User: What surface does this minibinder cover on its target, a Peptidase M15A C-terminal domain-containing protein from Prevotellaceae?

Target: MAKDIILSEHFRLSEFTNSYMAKRLGIDNTPSLAVVSNLQQLCRHVLEPLRQYAGCPIIISSGYRCPSLNQAVGGVSKSQHLVGEAADIVLPSTAVGRQWLCWLMTQKFDQLIFERASVKSTTFWIHVSYRQDGHNRQQVIDGLTKI

Starting binder: EVDYKEYFGDIDEETFEKIKKKVEKILERIEKGEKEDPEKLAKALKKLLKYFKNKNMKEIISQQIEIVENPEEFEIFVFDNGIANILRALLRAR

A model of the two together, with the target as the first chain:
Amino acid sequence: MAKDIILSEHFRLSEFTNSYMAKRLGIDNTPSLAVVSNLQQLCRHVLEPLRQYAGCPIIISSGYRCPSLNQAVGGVSKSQHLVGEAADIVLPSTAVGRQWLCWLMTQKFDQLIFERASVKSTTFWIHVSYRQDGHNRQQVIDGLTKI
Amino acid sequence: EVDYKEYFGDIDEETFEKIKKKVEKILERIEKGEKEDPEKLAKALKKLLKYFKNKNMKEIISQQIEIVENPEEFEIFVFDNGIANILRALLRAR
């Protein structure tokens, strides 16, 4: 209970499940074992290789979201965050983000979305997902956050 | 264990422990769900920024400061885990 579950060499479960919004609203964001399994595969196949390529820690801004949390943050009803298949990665800059995106495009993934908070924002992130069932779409989207 | 040199380079242990104590207080308020004063958070992050050696981490921290200081760009899901995960990573460093 108090101990953090190790998902991979550099990633702990709490990096994907802890949420300021969940704490504030009293939402229990405890994942199922199936969600933990999905997060482990996301770490193994996507995030650890990215960390090795990037040469720096990879910071997760959003990971698993239970249904109540997903609704509270305005997530879509079929979000892969709901099942632990997706993570949002904080970017140092758009230039580094493009480098990471281009490299990730050579790897196995389900979705890669280059996102911005709004048309005026200088804040960008990469949404990446991986499906352990093998039905990875290799879908790349130039996304914009709705205003 | 995470090597603190990935973040800060070579700093003395006394300085590292002072940084961790400040980080612990901020993270405890965030984990309790208490609203953190954006101005206070930005100031704390600016003090931490001075210790970072890794270029990408410096840019990430700078980005977080800009988000906190600009309410119209403050997105709940961008803030939701990003700040806390940076703070947790700092507490795990040795």

Advisor: It covers mostly loops and helices, including a nonpolar patch at target P57, I59, V90 and P92 and a more polar stretch from E15 to Y20. All structures and binding outcomes here are computed, and none rests on experiment.

User: Do M57W and N85I together weaken or strengthen the binder's grip?

Advisor: They greatly weaken the predicted grip. Binder M57 rests against target P57 and I59, while N85 hydrogen-bonds to the backbone of target E15 and I60. The variant has no reliable placement. Tryptophan may crowd the patch, and isoleucine's side chain cannot hydrogen-bond, so either could be responsible.

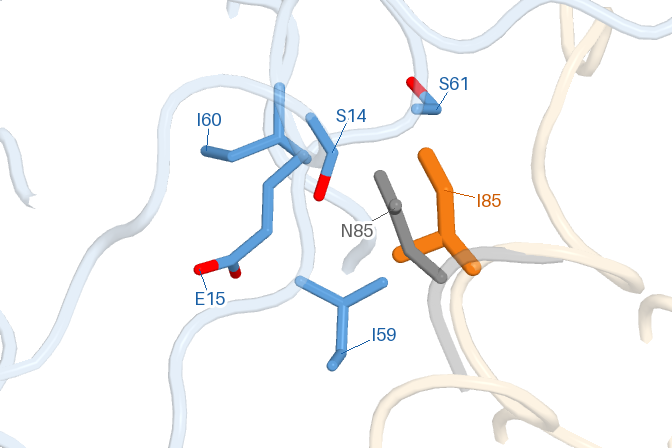
N85I is shown with the old side chain gray, the new one orange, and target residues including E15, I59 and I60 blue. The close-ups each come from a single predicted structure, whose polar contacts are dashed; a bond that most other predictions lack is treated as absent in the text.

User: Which way do M57L, I60M and N81S shift affinity?

Advisor: Neither way; predicted affinity is about the same, so the starting binder remains the current lead. Binder L57 loses methionine's contacts, but M60 reaches target I59 as well as V90 and P92, perhaps compensating. Binder S81, still small and polar, keeps hydrogen bonds to target N18 and S61.

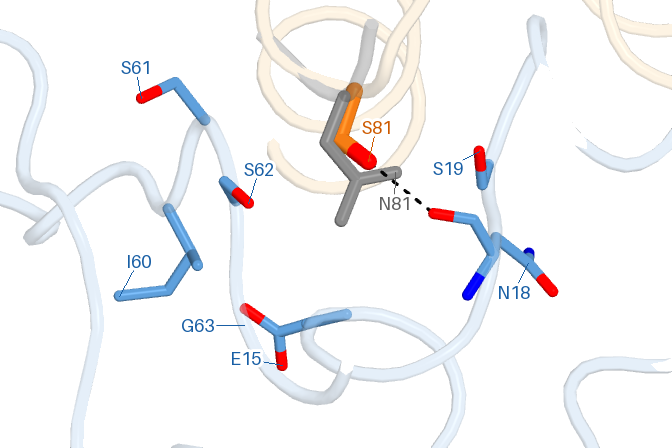
N81S appears with target E15, N18 and S61.

User: Where does V78L stand against the current lead?

Advisor: Ahead in predicted binding, so it is carried forward. Valine lies against target W125, whereas leucine only grazes target M21. Elsewhere, binder E6 gains contact with target P57, and binder N81 gains a hydrogen bond to the target's S61 backbone. The longer side chain may help by reseating the binder.

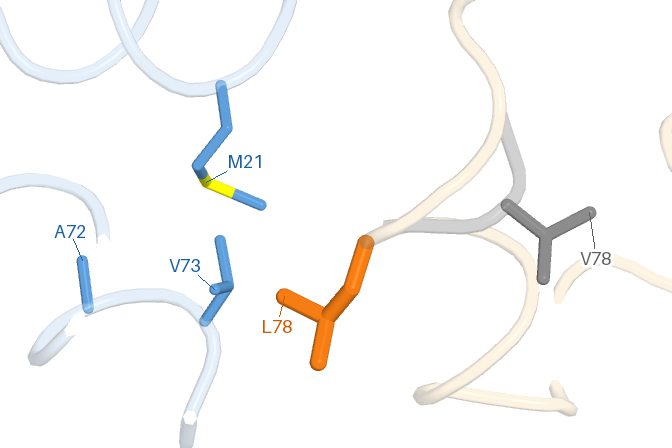
V78L is shown near target M21, A72 and V73, with the old binder overlaid on the new pose.

User: Do G33L and I76F improve complementarity?

Advisor: No, modelled binding worsens sharply. In the lead, binder G33 makes a backbone hydrogen bond to target R24, and I76 skims target S121 and T123. Both substitutions add bulk, but with no dependable bound structure, the cause is unclear.

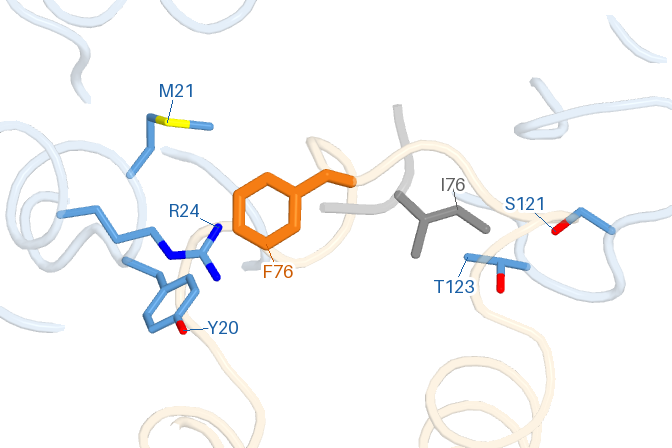
I76F appears with target Y20, M21, S121 and T123.

User: Judge E66Y: does binding drop?

Advisor: Yes, it is predicted to drop. Glutamate brushes target T122, and tyrosine merely brushes T123. Binder Q63 and F74 gain contact with target T123, but binder M57 leaves target I59, a loss that may outweigh those gains.

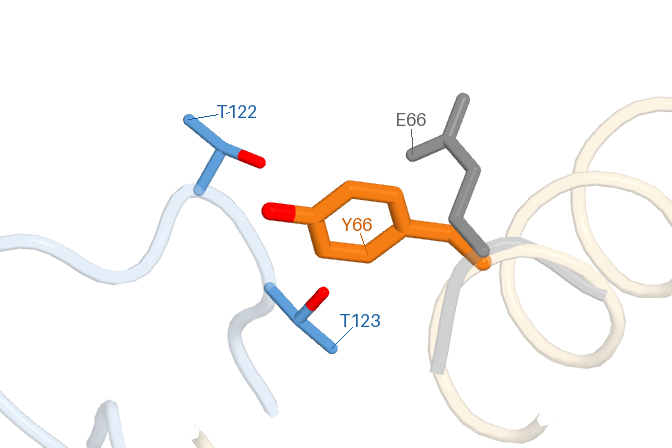
E66Y appears with target T122 and T123.

User: Does D80G loosen or tighten the grip?

Advisor: Neither; the computed grip is essentially unchanged, and the substitution is not kept. Binder D80 hydrogen-bonds to the target in the starting design but has no stable contact in the current lead, so there may be little to lose. Glycine lightly touches target Y20 and S61.

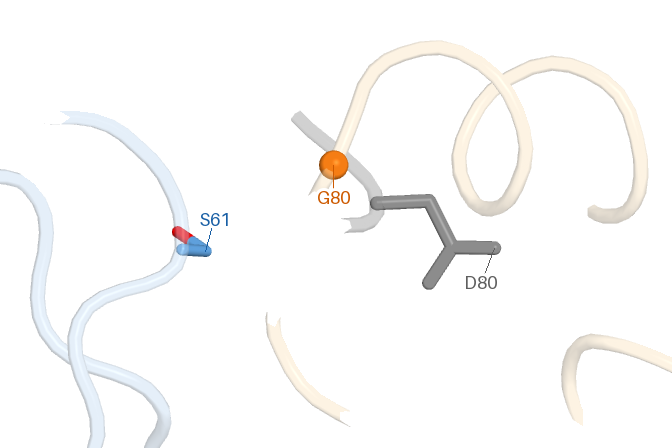
D80G is shown beside target S61.

User: Predict how Q63F shifts affinity.

Advisor: Downward; expected affinity falls steeply. Glutamine, on the binder's fourth helix, hydrogen-bonds to the backbone of target L91. Phenylalanine cannot, and leans on target T123 instead. The binder also loses M57's contact with target I59 and an N81 bond to target S61, suggesting a wider disturbance.

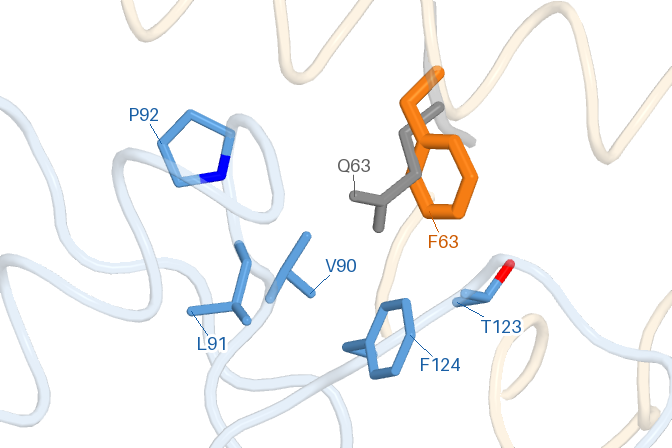
Q63F appears with target L91, P92 and T123.

User: Where does Q64N place relative to the current lead?

Advisor: Behind it in predicted binding. Glutamine just reaches target V90, while the shorter asparagine has no lasting contact. Binder E6 also leaves target P57, but other contacts form, so the explanation is uncertain.

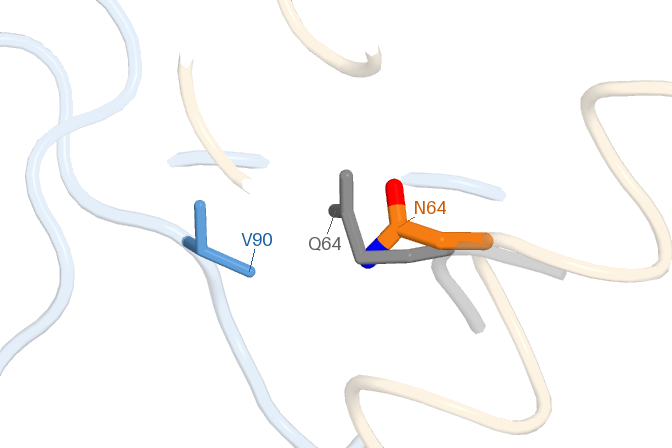
Q64N is shown with target V90.

User: Do N56V, M57S and E59K improve the fit?

Advisor: No, predicted binding is far worse. In the lead, these positions cover target C56, P57, I59 and P92; the variant finds no convincing position. Serine offers less nonpolar surface than methionine, and lysine reverses a charge, but the three effects cannot be separated.

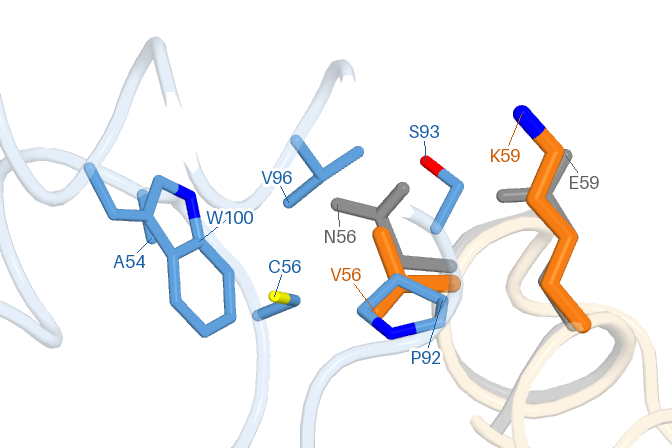
N56V and E59K appear with target C56, P92 and S93.

User: Judge N81Q: does binding fall?

Advisor: Yes, computed binding falls. Asparagine hydrogen-bonds to the backbone of target Y20 and S61, whereas glutamine only rests against target S19. The extra methylene probably carries the amide out of alignment, which fits the earlier tolerance of short serine.

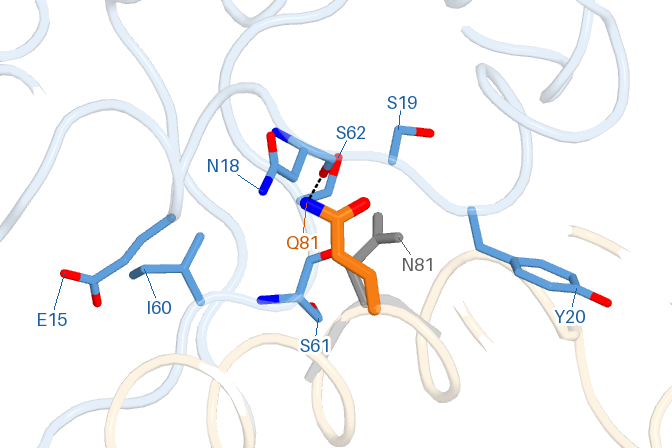
N81Q appears with target S19, Y20 and S61.

User: Do E59M, I60V and R92H weaken or strengthen the grip?

Advisor: They weaken the modelled grip severely. Binder E59 and I60 cover target P92, I60 also meets target V90, and binder R92 forms a salt bridge with target E15. The variant cannot be placed reliably. Smaller valine may pack less fully, and mostly neutral histidine probably forfeits the bridge, though no substitution is isolated.

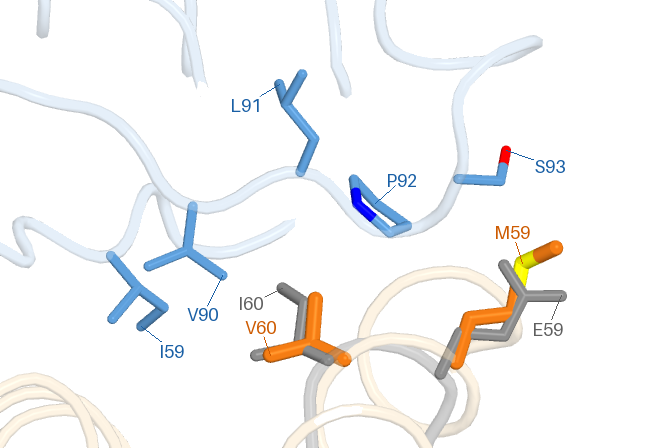
I60V and E59M appear with target I59, V90 and P92.

User: In which direction do G33L, K35I and I76F move affinity?

Advisor: Upward; predicted affinity rises, and all three join V78L in the current lead. Binder L33 trades glycine's backbone bond for packing against target Y20 and K23. I35 settles on target Y20, which lysine only grazes, and F76 reaches target A117. Since G33L and I76F fare badly on the same lead without it, K35I makes the difference in this combination, perhaps by completing a nonpolar cluster around the tyrosine ring.

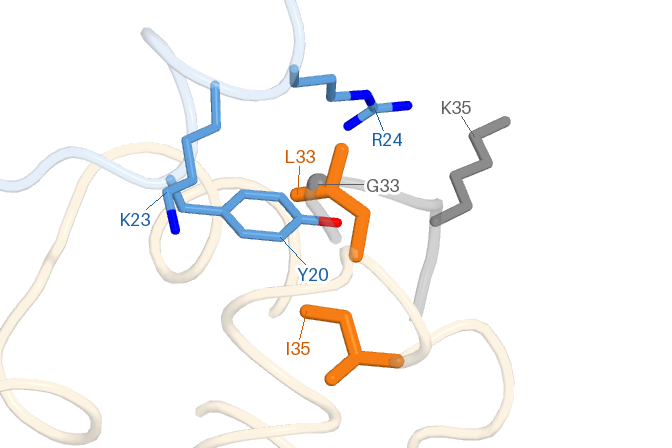
G33L and K35I appear with target Y20, K23 and R24.

User: Where does N85R stand against that lead?

Advisor: Far behind in predicted binding. Arginine keeps asparagine's bonds to the backbone of target E15 and I60 and adds one to N18. However, binder L33, I67 and E73 lose contacts with target K23, T123 and S121, respectively. Accommodating the long side chain may displace the rest of the interface.

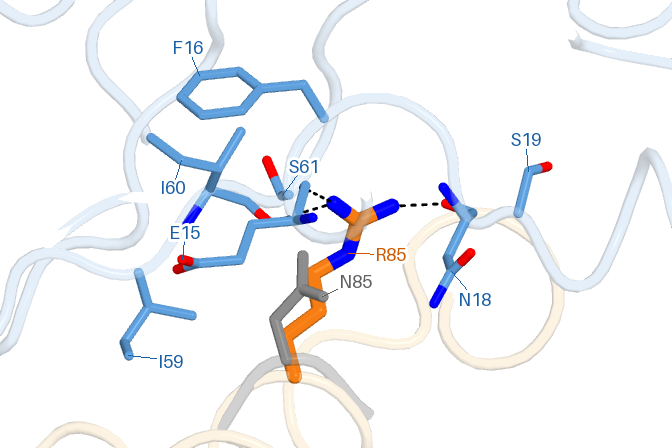
N85R appears with target E15, N18, I60 and S61.

User: Does F79M improve complementarity?

Advisor: Yes, modelled binding improves, and the substitution is kept. Both side chains contact target V73. Binder I30 gains packing against target Y20, while binder E1 loses a salt bridge with target R12. Flexible methionine may let the surfaces settle together better than a rigid ring does.

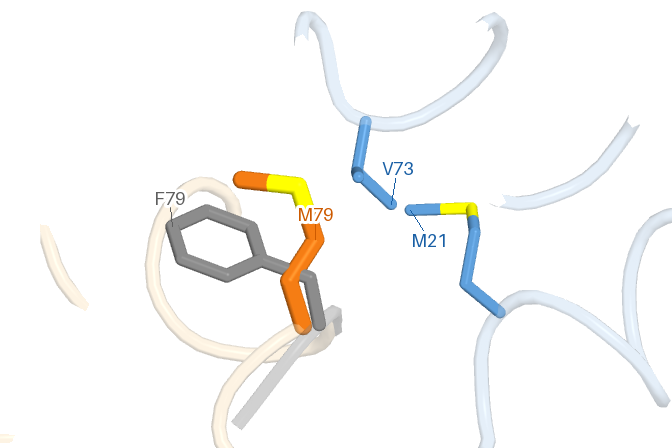
F79M appears with target M21 and V73.

User: Judge V23A with D80G: does binding drop?

Advisor: No, it is predicted to climb, and both are kept. Binder position 23 has no persistent target contact before or after, and position 80 remains marginal near target S61. Binder E73 gains a hydrogen bond to the target's T122 backbone. D80G alone is neutral on an earlier lead, so the benefit may be indirect and cannot be assigned to either substitution.

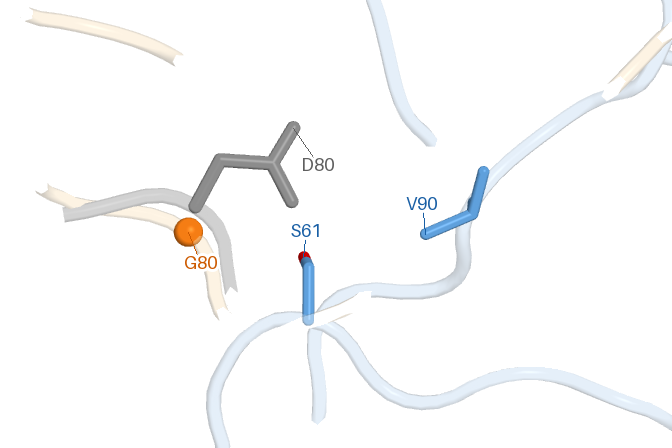
D80G appears with target S61 and V90.

User: Which design is best overall?

Advisor: The one carrying V23A, G33L, K35I, I76F, V78L, F79M and D80G, predicted to bind far better than the start.

Final binder: EVDYKEYFGDIDEETFEKIKKKAEKILERIEKLEIEDPEKLAKALKKLLKYFKNKNMKEIISQQIEIVENPEEFEFFLMGNGIANILRALLRAR

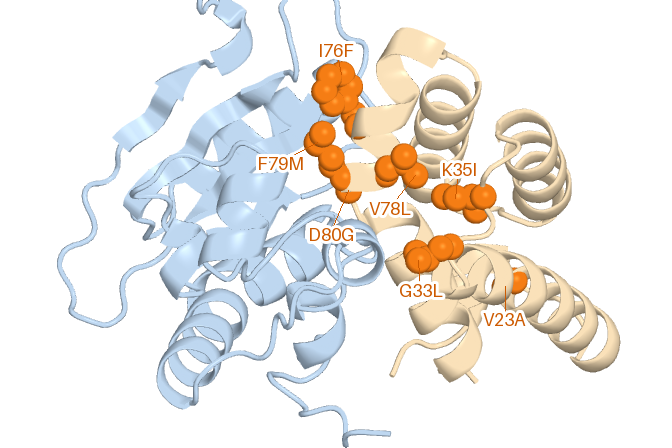
The final complex shows the target in pale blue and the binder in pale orange, with substituted side chains as orange spheres.

User: What does this target want from a binder?

Advisor: The predictions favor nonpolar side chains at binder 57 and 60 over target P57, I59, V90 and P92, and at 33 and 35 together around target Y20, accompanied by binder F76. Leucine suits binder position 78, and methionine suits 79. They also favor compact polar residues at binder 81 and 85 to bond with the target's backbone, and the best design retains Q63 and the R92 salt bridge to target E15.

They argue against lengthening binder 81 or 85, shortening 64, placing aromatic rings at 63 or 66, and introducing G33L with I76F unless K35I comes too.